Side-chain swaps in a minibinder against a plant leucine-rich repeat protein

The starting design is a 71-residue minibinder that lays its second strand alongside a strand of its target, a leucine-rich repeat-containing N-terminal plant-type domain-containing protein from Sapindales. All structures and all effects of sequence changes are computed predictions, not measurements.

Target sequence: MSCLATLVWCFSLFSLLNSDSCFALSNETDRLALLAIKSQLQDPLGVTSSWNNSINLCQWTGVTCGHRHQRVTELDLRNQSIGGFVSPYVGNLSFLRVINLANNDFYGEIPNEAGRLFRLETLFLTNNSFSSADICPGSNPGSNPETG

Starting binder: MKKKLKKYRLRIYLRNKRPGSKPTIIEFDFTGGKPEDVSSDVLKIVKIFSGYLAEVYIYDLDDKTVIPFYL

The predicted pose of the binder on its target:
Amino acid sequence: MSCLATLVWCFSLFSLLNSDSCFALSNETDRLALLAIKSQLQDPLGVTSSWNNSINLCQWTGVTCGHRHQRVTELDLRNQSIGGFVSPYVGNLSFLRVINLANNDFYGEIPNEAGRLFRLETLFLTNNSFSSADICPGSNPGSNPETG
Amino acid sequence: MKKKLKKYRLRIYLRNKRPGSKPTIIEFDFTGGKPEDVSSDVLKIVKIFSGYLAEVYIYDLDDKTVIPFYL
């Protein structure tokens, strides 16, 4: 009895792990990255409200997947009054070809992790509030607290 | 007496060495008194995408002119 019960448990666990692993390896990394990005966005209009576990990742507003591999290939949130930093988690969306964040209120810097996007074709950040360390103070909202 | 800040658009073409790949295009806007005010941003982006050959253009959005920026 215990030997048969052990075999049934091993087979059931194996089936569960294979199913979850296959789905997770498909685009689960993309889902987790986008949810992390959502948590760092200032999204007053609720554009990313569809970014939740009840909705297929490829149906999320602004998200486009490739038809063969179902990985995220495009993130298009242009003209949505979205702000905050561009999250380092964009670097985990390794199939990204297009990022369009134009006409928003993003600030800060392009994260180093964006360099991991070797398939990237376009990164549109026009008409935002990005600034550089060389630009005079006062043009970088959300900069360090005063230590005055 | 405050100098008016102008709006510029930075466009960076990143070309990798893989055959058949398209260049990567990065665009963002900045405000400054002169085009060279973006030099730190350009150098940071080039460092982020190390291993690419970068071509940089700055567009003066008020005067509608383009200025090549040499690294």

Binder Ile25 and Glu27 form backbone hydrogen bonds along target Glu121, Leu123 and Leu125, and binder Asp29 meets target Thr126 and Asn127. On the binder's helix, Lys44 forms a salt bridge with target Glu109, while Ile45 and Ile48 rest against target Ile110. Each mutant below carries one swap in the binder and is compared with the incumbent, the best design so far.

1. Problem: What does Ile48 to Gly do in the helix? Solution: Computed binding goes down sharply. Isoleucine lies against target Ile110 and Asn112, whereas glycine only grazes target Gly115 and Arg116. Lost packing probably explains this, and glycine may also loosen the helix.

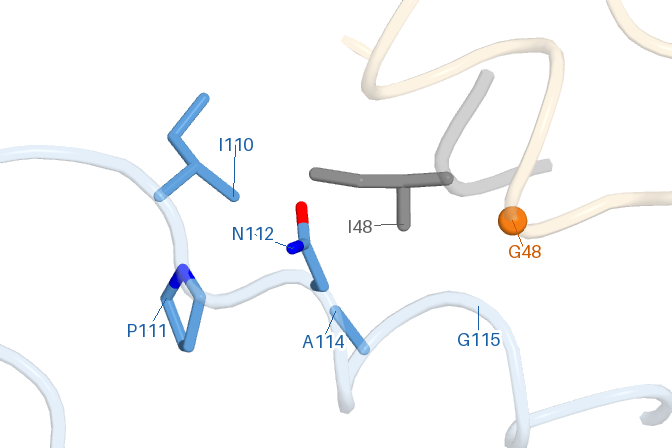
Ile48 to Gly, with the old side chain gray, the new residue orange, and target residues, including Ile110, Asn112 and Gly115, blue. These views use one predicted model apiece and draw its polar contacts as dashes; the discussion ignores those that don't recur across predictions.

2. Problem: How does Asp41 to Asn, also in the helix, fare? Solution: It is predicted to be neutral, and the incumbent stays. Aspartate brushes target Ser131 and Ser132, and asparagine only Ser131, so the negative charge seems to contribute little.

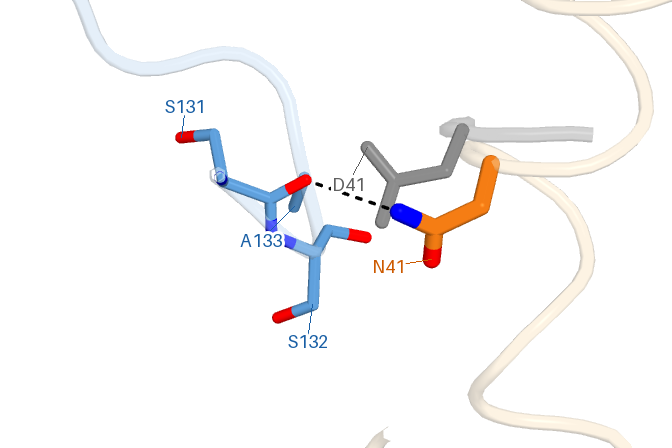
Asp41 to Asn near target Ser131 and Ser132.

3. Problem: What follows from Asp29 to Glu in the second strand? Solution: Predicted binding is much weaker. Aspartate sits against target Thr126 and hydrogen-bonds to the backbone of target Asn127, while glutamate only skims them. The charge is unchanged, which suggests that the extra methylene group spoils the fit.

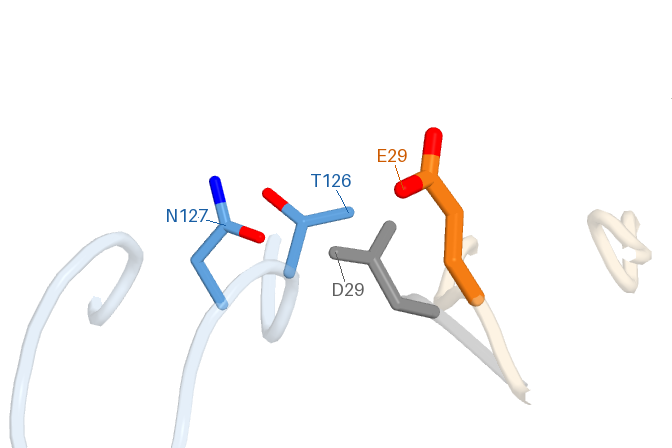
Asp29 to Glu beside target Thr126 and Asn127.

4. Problem: What is the effect of Ile45 to Ala in the helix? Solution: Computed binding goes down. Alanine loses isoleucine's hydrophobic contact with target Ile110, presumably because it is too short. Binder Phe49 gains a contact with target Leu123, which apparently does not compensate.

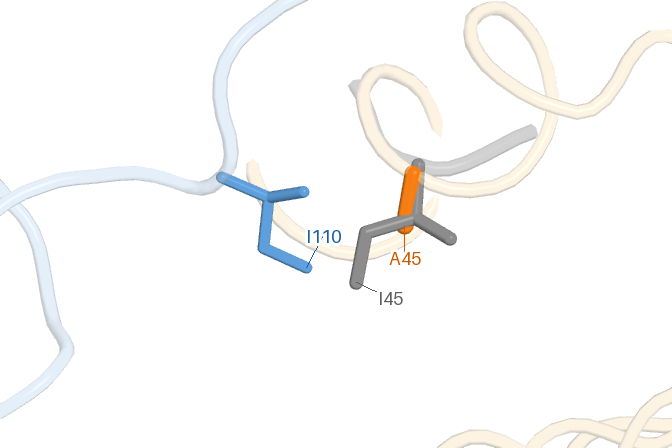
Ile45 to Ala opposite target Ile110.

5. Problem: How does the design respond to Asp29 to Tyr? Solution: The swap is predicted to be strongly deleterious. The mutant cannot be placed reliably on the target, so its contacts are unknown. A bulky ring plausibly cannot reproduce aspartate's fit at target Thr126 and Asn127.

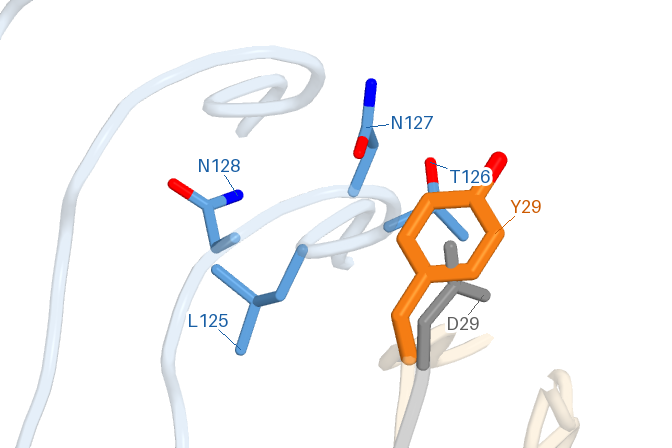
Asp29 to Tyr, laid onto the earlier design's pose, near target Thr126 and Asn127.

6. Problem: What happens with Phe28 to Ile in the second strand? Solution: Computed binding goes up, and this mutant becomes the incumbent. Phenylalanine contacts target Leu125, while isoleucine also meets target Ile110 and Phe130. A branched side chain, well suited to strands, may settle among these hydrophobic residues more easily than a flat ring.

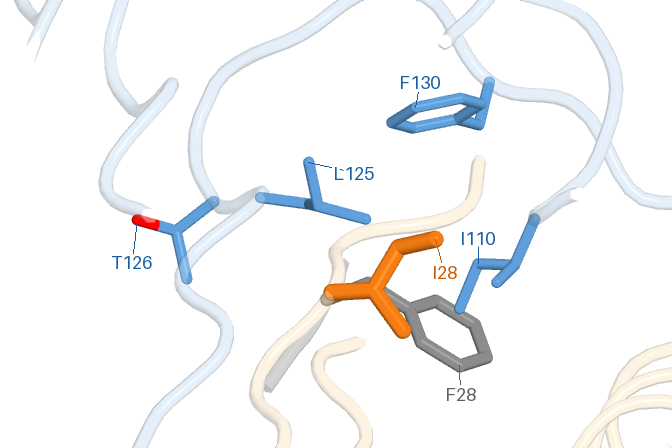
Phe28 to Ile among target Ile110, Leu125 and Phe130.

7. Problem: With Ile28 in place, what does Asp37 to Leu do in the helix? Solution: Predicted binding is about the same, and the swap is not kept. Aspartate's faint touch on target Ser132 disappears, and leucine finds no lasting partner. Binder Glu27 gains contact with target Thr126, and binder Phe49 with target Ile110 and Leu120, without evident benefit.

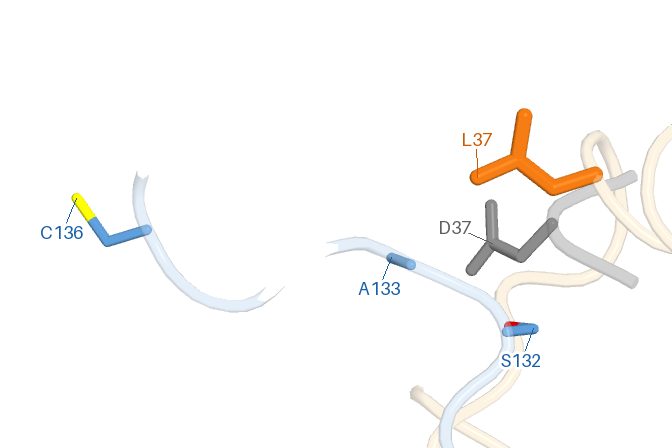
Asp37 to Leu near target Ser132, Ala133 and Cys136.

8. Problem: How does Ile48 to Val compare? Solution: It is predicted to be beneficial, and the incumbent now carries both Ile28 and Val48. Isoleucine touches target Ile110 and Asn112, whereas valine nestles against target Pro111, Asn112 and Ala114. Valine may fit this patch better while keeping the nonpolar surface that glycine lacks.

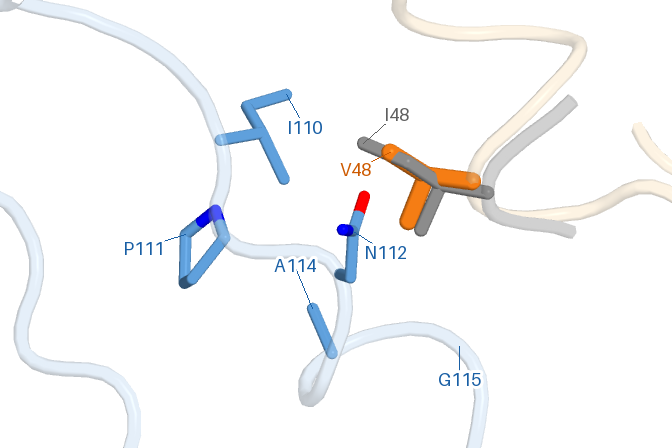
Ile48 to Val beside target Ile110, Pro111, Asn112 and Ala114.

9. Problem: What comes of Lys22 to Asp, in a binder loop? Solution: Predicted binding is weaker. Neither residue is in consistent contact with the target, so the contacts do not explain the result.

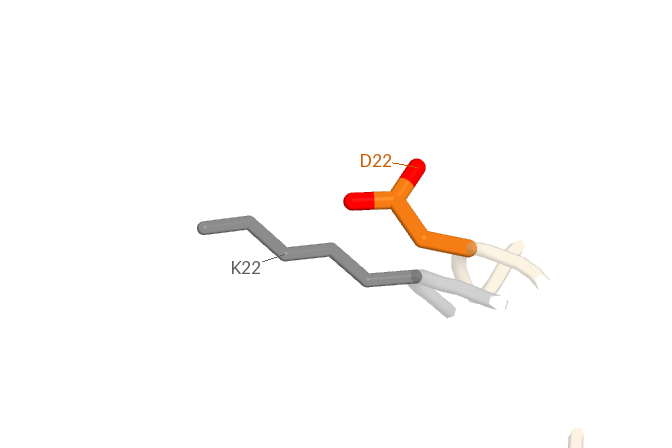
Lys22 to Asp, with no target residue close enough to draw.

10. Problem: What does Asp41 to Tyr do? Solution: Computed binding goes down. Aspartate only brushes target Ser132, while the ring presses against target Ser131 and Ser132. Binder Asp37 gains contact with target Ile135, and binder Lys44 a hydrogen bond to target Ser132. However, binder Phe30 leaves target Phe130, and binder Thr31 loses the backbone hydrogen bonds it makes to target Phe130 and Ser132 in the incumbent. These losses seem to outweigh the gains.

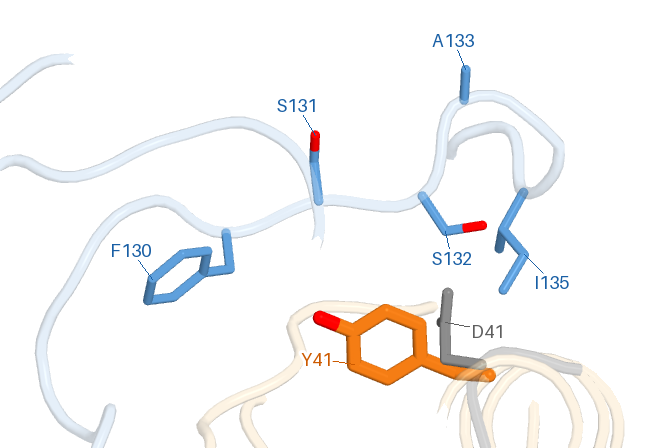
Asp41 to Tyr near target Phe130, Ser131, Ser132 and Ile135.

11. Problem: What is the outcome of Asp41 to Arg? Solution: The swap is predicted to be neutral and is not carried forward. In place of aspartate's glancing contact, arginine hydrogen-bonds to the backbone of target Gly108 and Ser131 and lies against target Ser132, which binder Phe30 now also touches. The cost of immobilizing a long, charged side chain may cancel these gains.

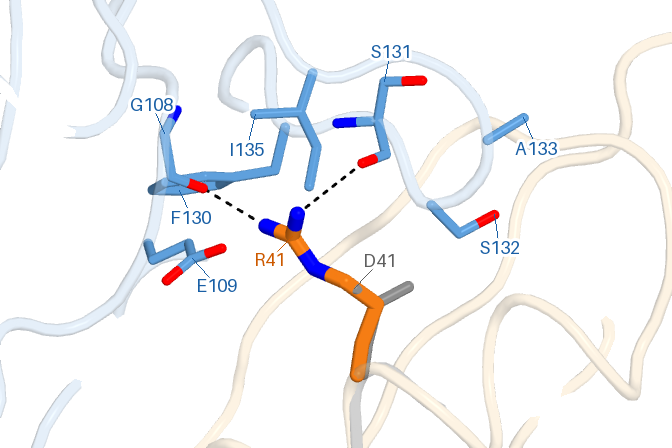
Asp41 to Arg near target Gly108, Ser131 and Ser132.

12. Problem: How does Ile28 to Val fare? Solution: It is predicted to be deleterious. Both residues touch target Leu125 and Phe130, but binder Thr31 loses its backbone bonds to target Phe130 and Ser132, even as binder Lys7 gains a hydrogen bond to target Asn127. Isoleucine's extra carbon may help hold this target loop in position.

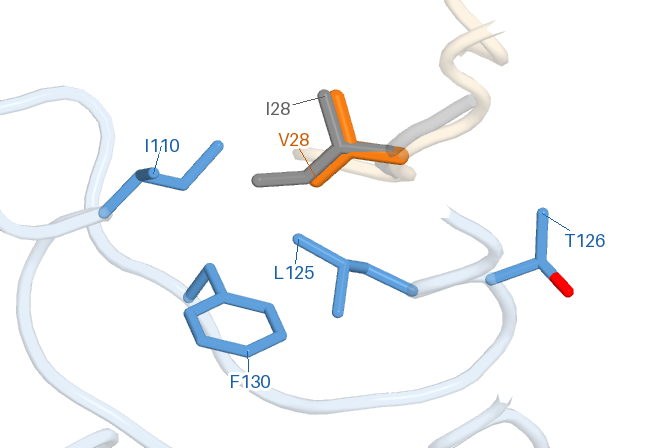
Ile28 to Val among target Ile110, Leu125 and Phe130.

13. Problem: What follows from Glu27 to Arg in the second strand? Solution: Computed binding goes down steeply. Arginine keeps the backbone bonds to target Leu123 and Leu125 and the contact with target Phe124, but binder Thr31 loses its backbone bond to target Ser132. Positive charge or added bulk may be responsible, though the local contacts do not show how.

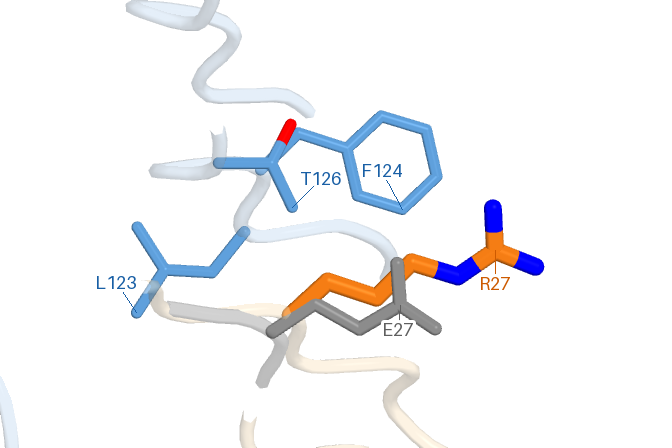
Glu27 to Arg beside target Leu123, Phe124 and Thr126.

14. Problem: What is the effect of Ile45 to Met? Solution: Predicted binding is far weaker. Methionine still reaches target Ile110, but binder Val48 parts from target Pro111, and binder Thr31 loses its backbone pairing with target Phe130. A flexible, unbranched chain may brace the interface less well than isoleucine.

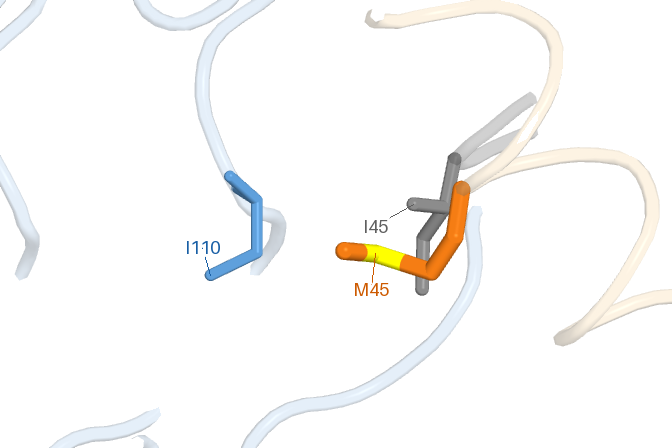
Ile45 to Met opposite target Ile110.

15. Problem: What happens with Asp29 to Trp? Solution: Computed binding drops greatly. Tryptophan leans on target Thr126 and Asn127 without aspartate's hydrogen bond, and the binder shifts. Binder Arg9 loses target Thr126, and binder Thr31 loses its backbone bonds to target Phe130 and Ser132. The ring is probably too large for the original arrangement.

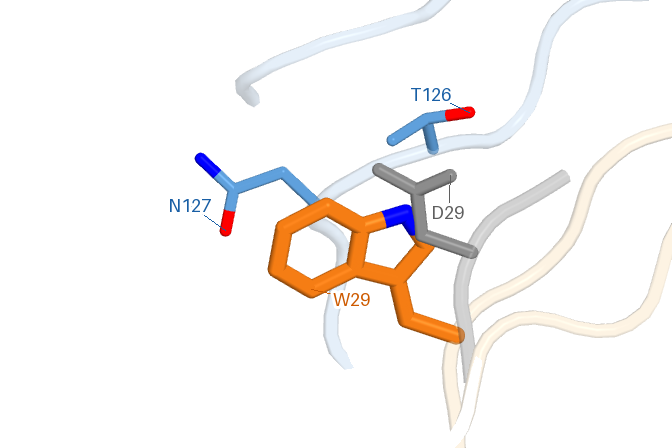
Asp29 to Trp beside target Thr126 and Asn127.

16. Problem: How does Glu27 to Gln compare? Solution: Computed binding is essentially unchanged, and the incumbent stays. Glutamine preserves the backbone bonds to target Leu123 and Leu125 and the contact with target Phe124. A negative charge appears unnecessary when the shape is similar.

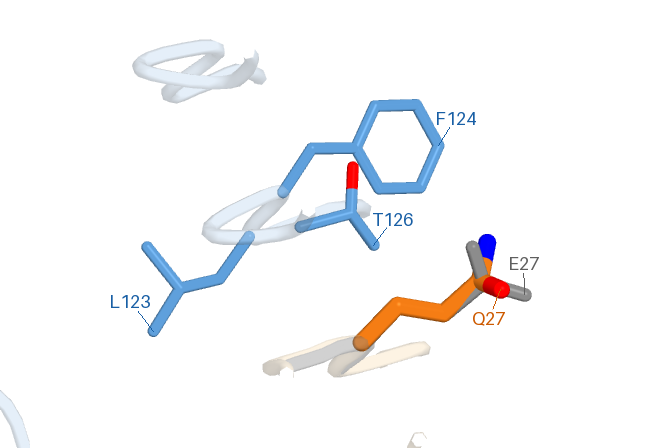
Glu27 to Gln beside target Leu123, Phe124 and Thr126.

17. Problem: What does Glu27 to Ala do? Solution: Predicted binding is weaker. Alanine keeps the same partners, target Leu123, Phe124 and Leu125, so the contacts alone give no explanation. A methyl group may cover less of the Phe124 ring than glutamate or glutamine does.

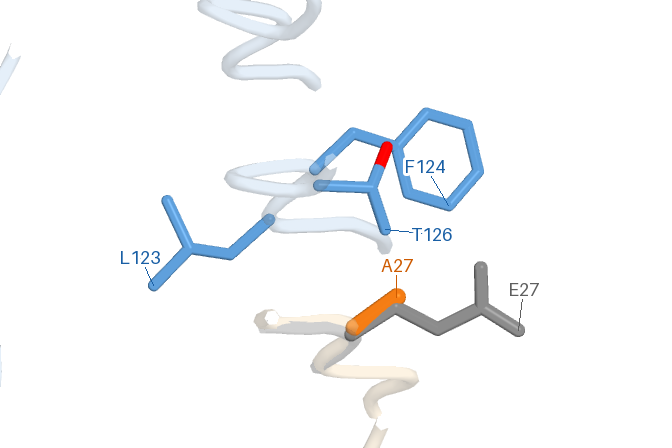
Glu27 to Ala beside target Leu123, Phe124 and Thr126.

18. Problem: What comes of Asp29 to Lys? Solution: It is predicted to be highly deleterious. No dependable bound arrangement emerges, so the new contacts cannot be described. Long and positively charged, lysine is probably a poor substitute for aspartate against target Thr126 and the Asn127 backbone.

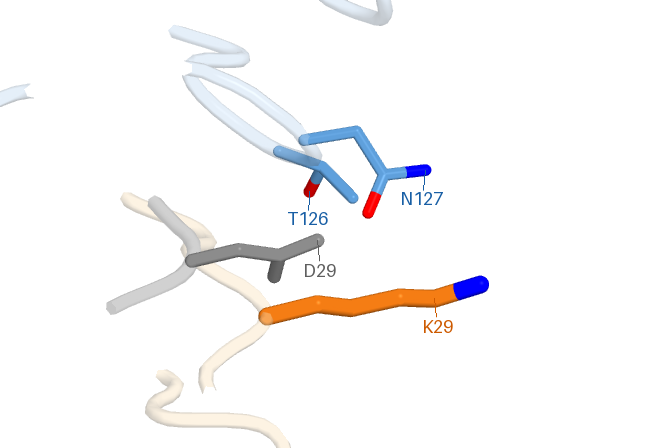
Asp29 to Lys near target Thr126 and Asn127.

The best design overall carries Phe28 to Ile and Ile48 to Val. Its predicted binding is much stronger than the starting design's, and its interface is modelled with confidence.

Final binder: MKKKLKKYRLRIYLRNKRPGSKPTIIEIDFTGGKPEDVSSDVLKIVKVFSGYLAEVYIYDLDDKTVIPFYL

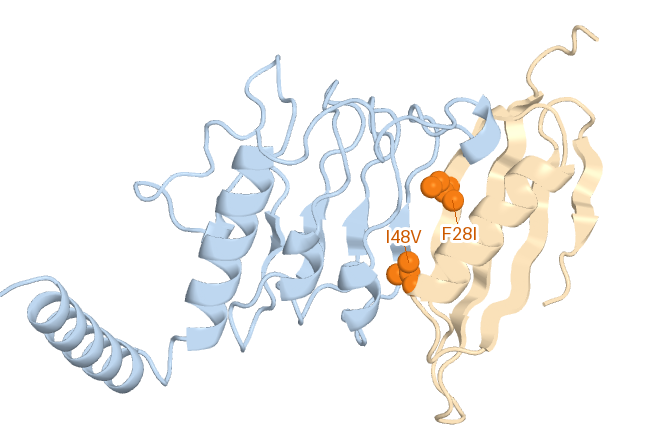
The final complex, with the target pale blue, the binder pale orange, and the swapped side chains, Ile28 and Val48, as orange spheres.

Against this target, the predictions favor a binder strand that pairs backbone to backbone: Ile25 and Glu27 with target Glu121, Leu123 and Leu125, and Thr31 with target Phe130 and Ser132. Loss of Thr31 pairing repeatedly accompanies weaker predicted binding, even when the swap lies elsewhere. Along this strand, binder position 27 does best with glutamate or glutamine over target Phe124, and position 28 with isoleucine against target Leu125 and Phe130. Position 29 favors the short aspartate, which bonds to the backbone of target Asn127.

On the binder's helix, the predictions favor branched hydrophobic side chains of a particular size: isoleucine at 45 against target Ile110, and valine at 48 against target Pro111, Asn112 and Ala114. Binder Lys44 keeps its salt bridge to target Glu109, though no mutant tests its value. Binder position 37 tolerates leucine, and 41 tolerates asparagine or arginine, without gain.

The predictions argue against longer or bulkier residues at binder position 29, arginine or alanine at 27, phenylalanine or valine at 28, alanine or methionine at 45, glycine at 48, tyrosine at 41 and aspartate at 22. Overall, they favor a close fit that preserves the backbone pairing over simply adding contacts.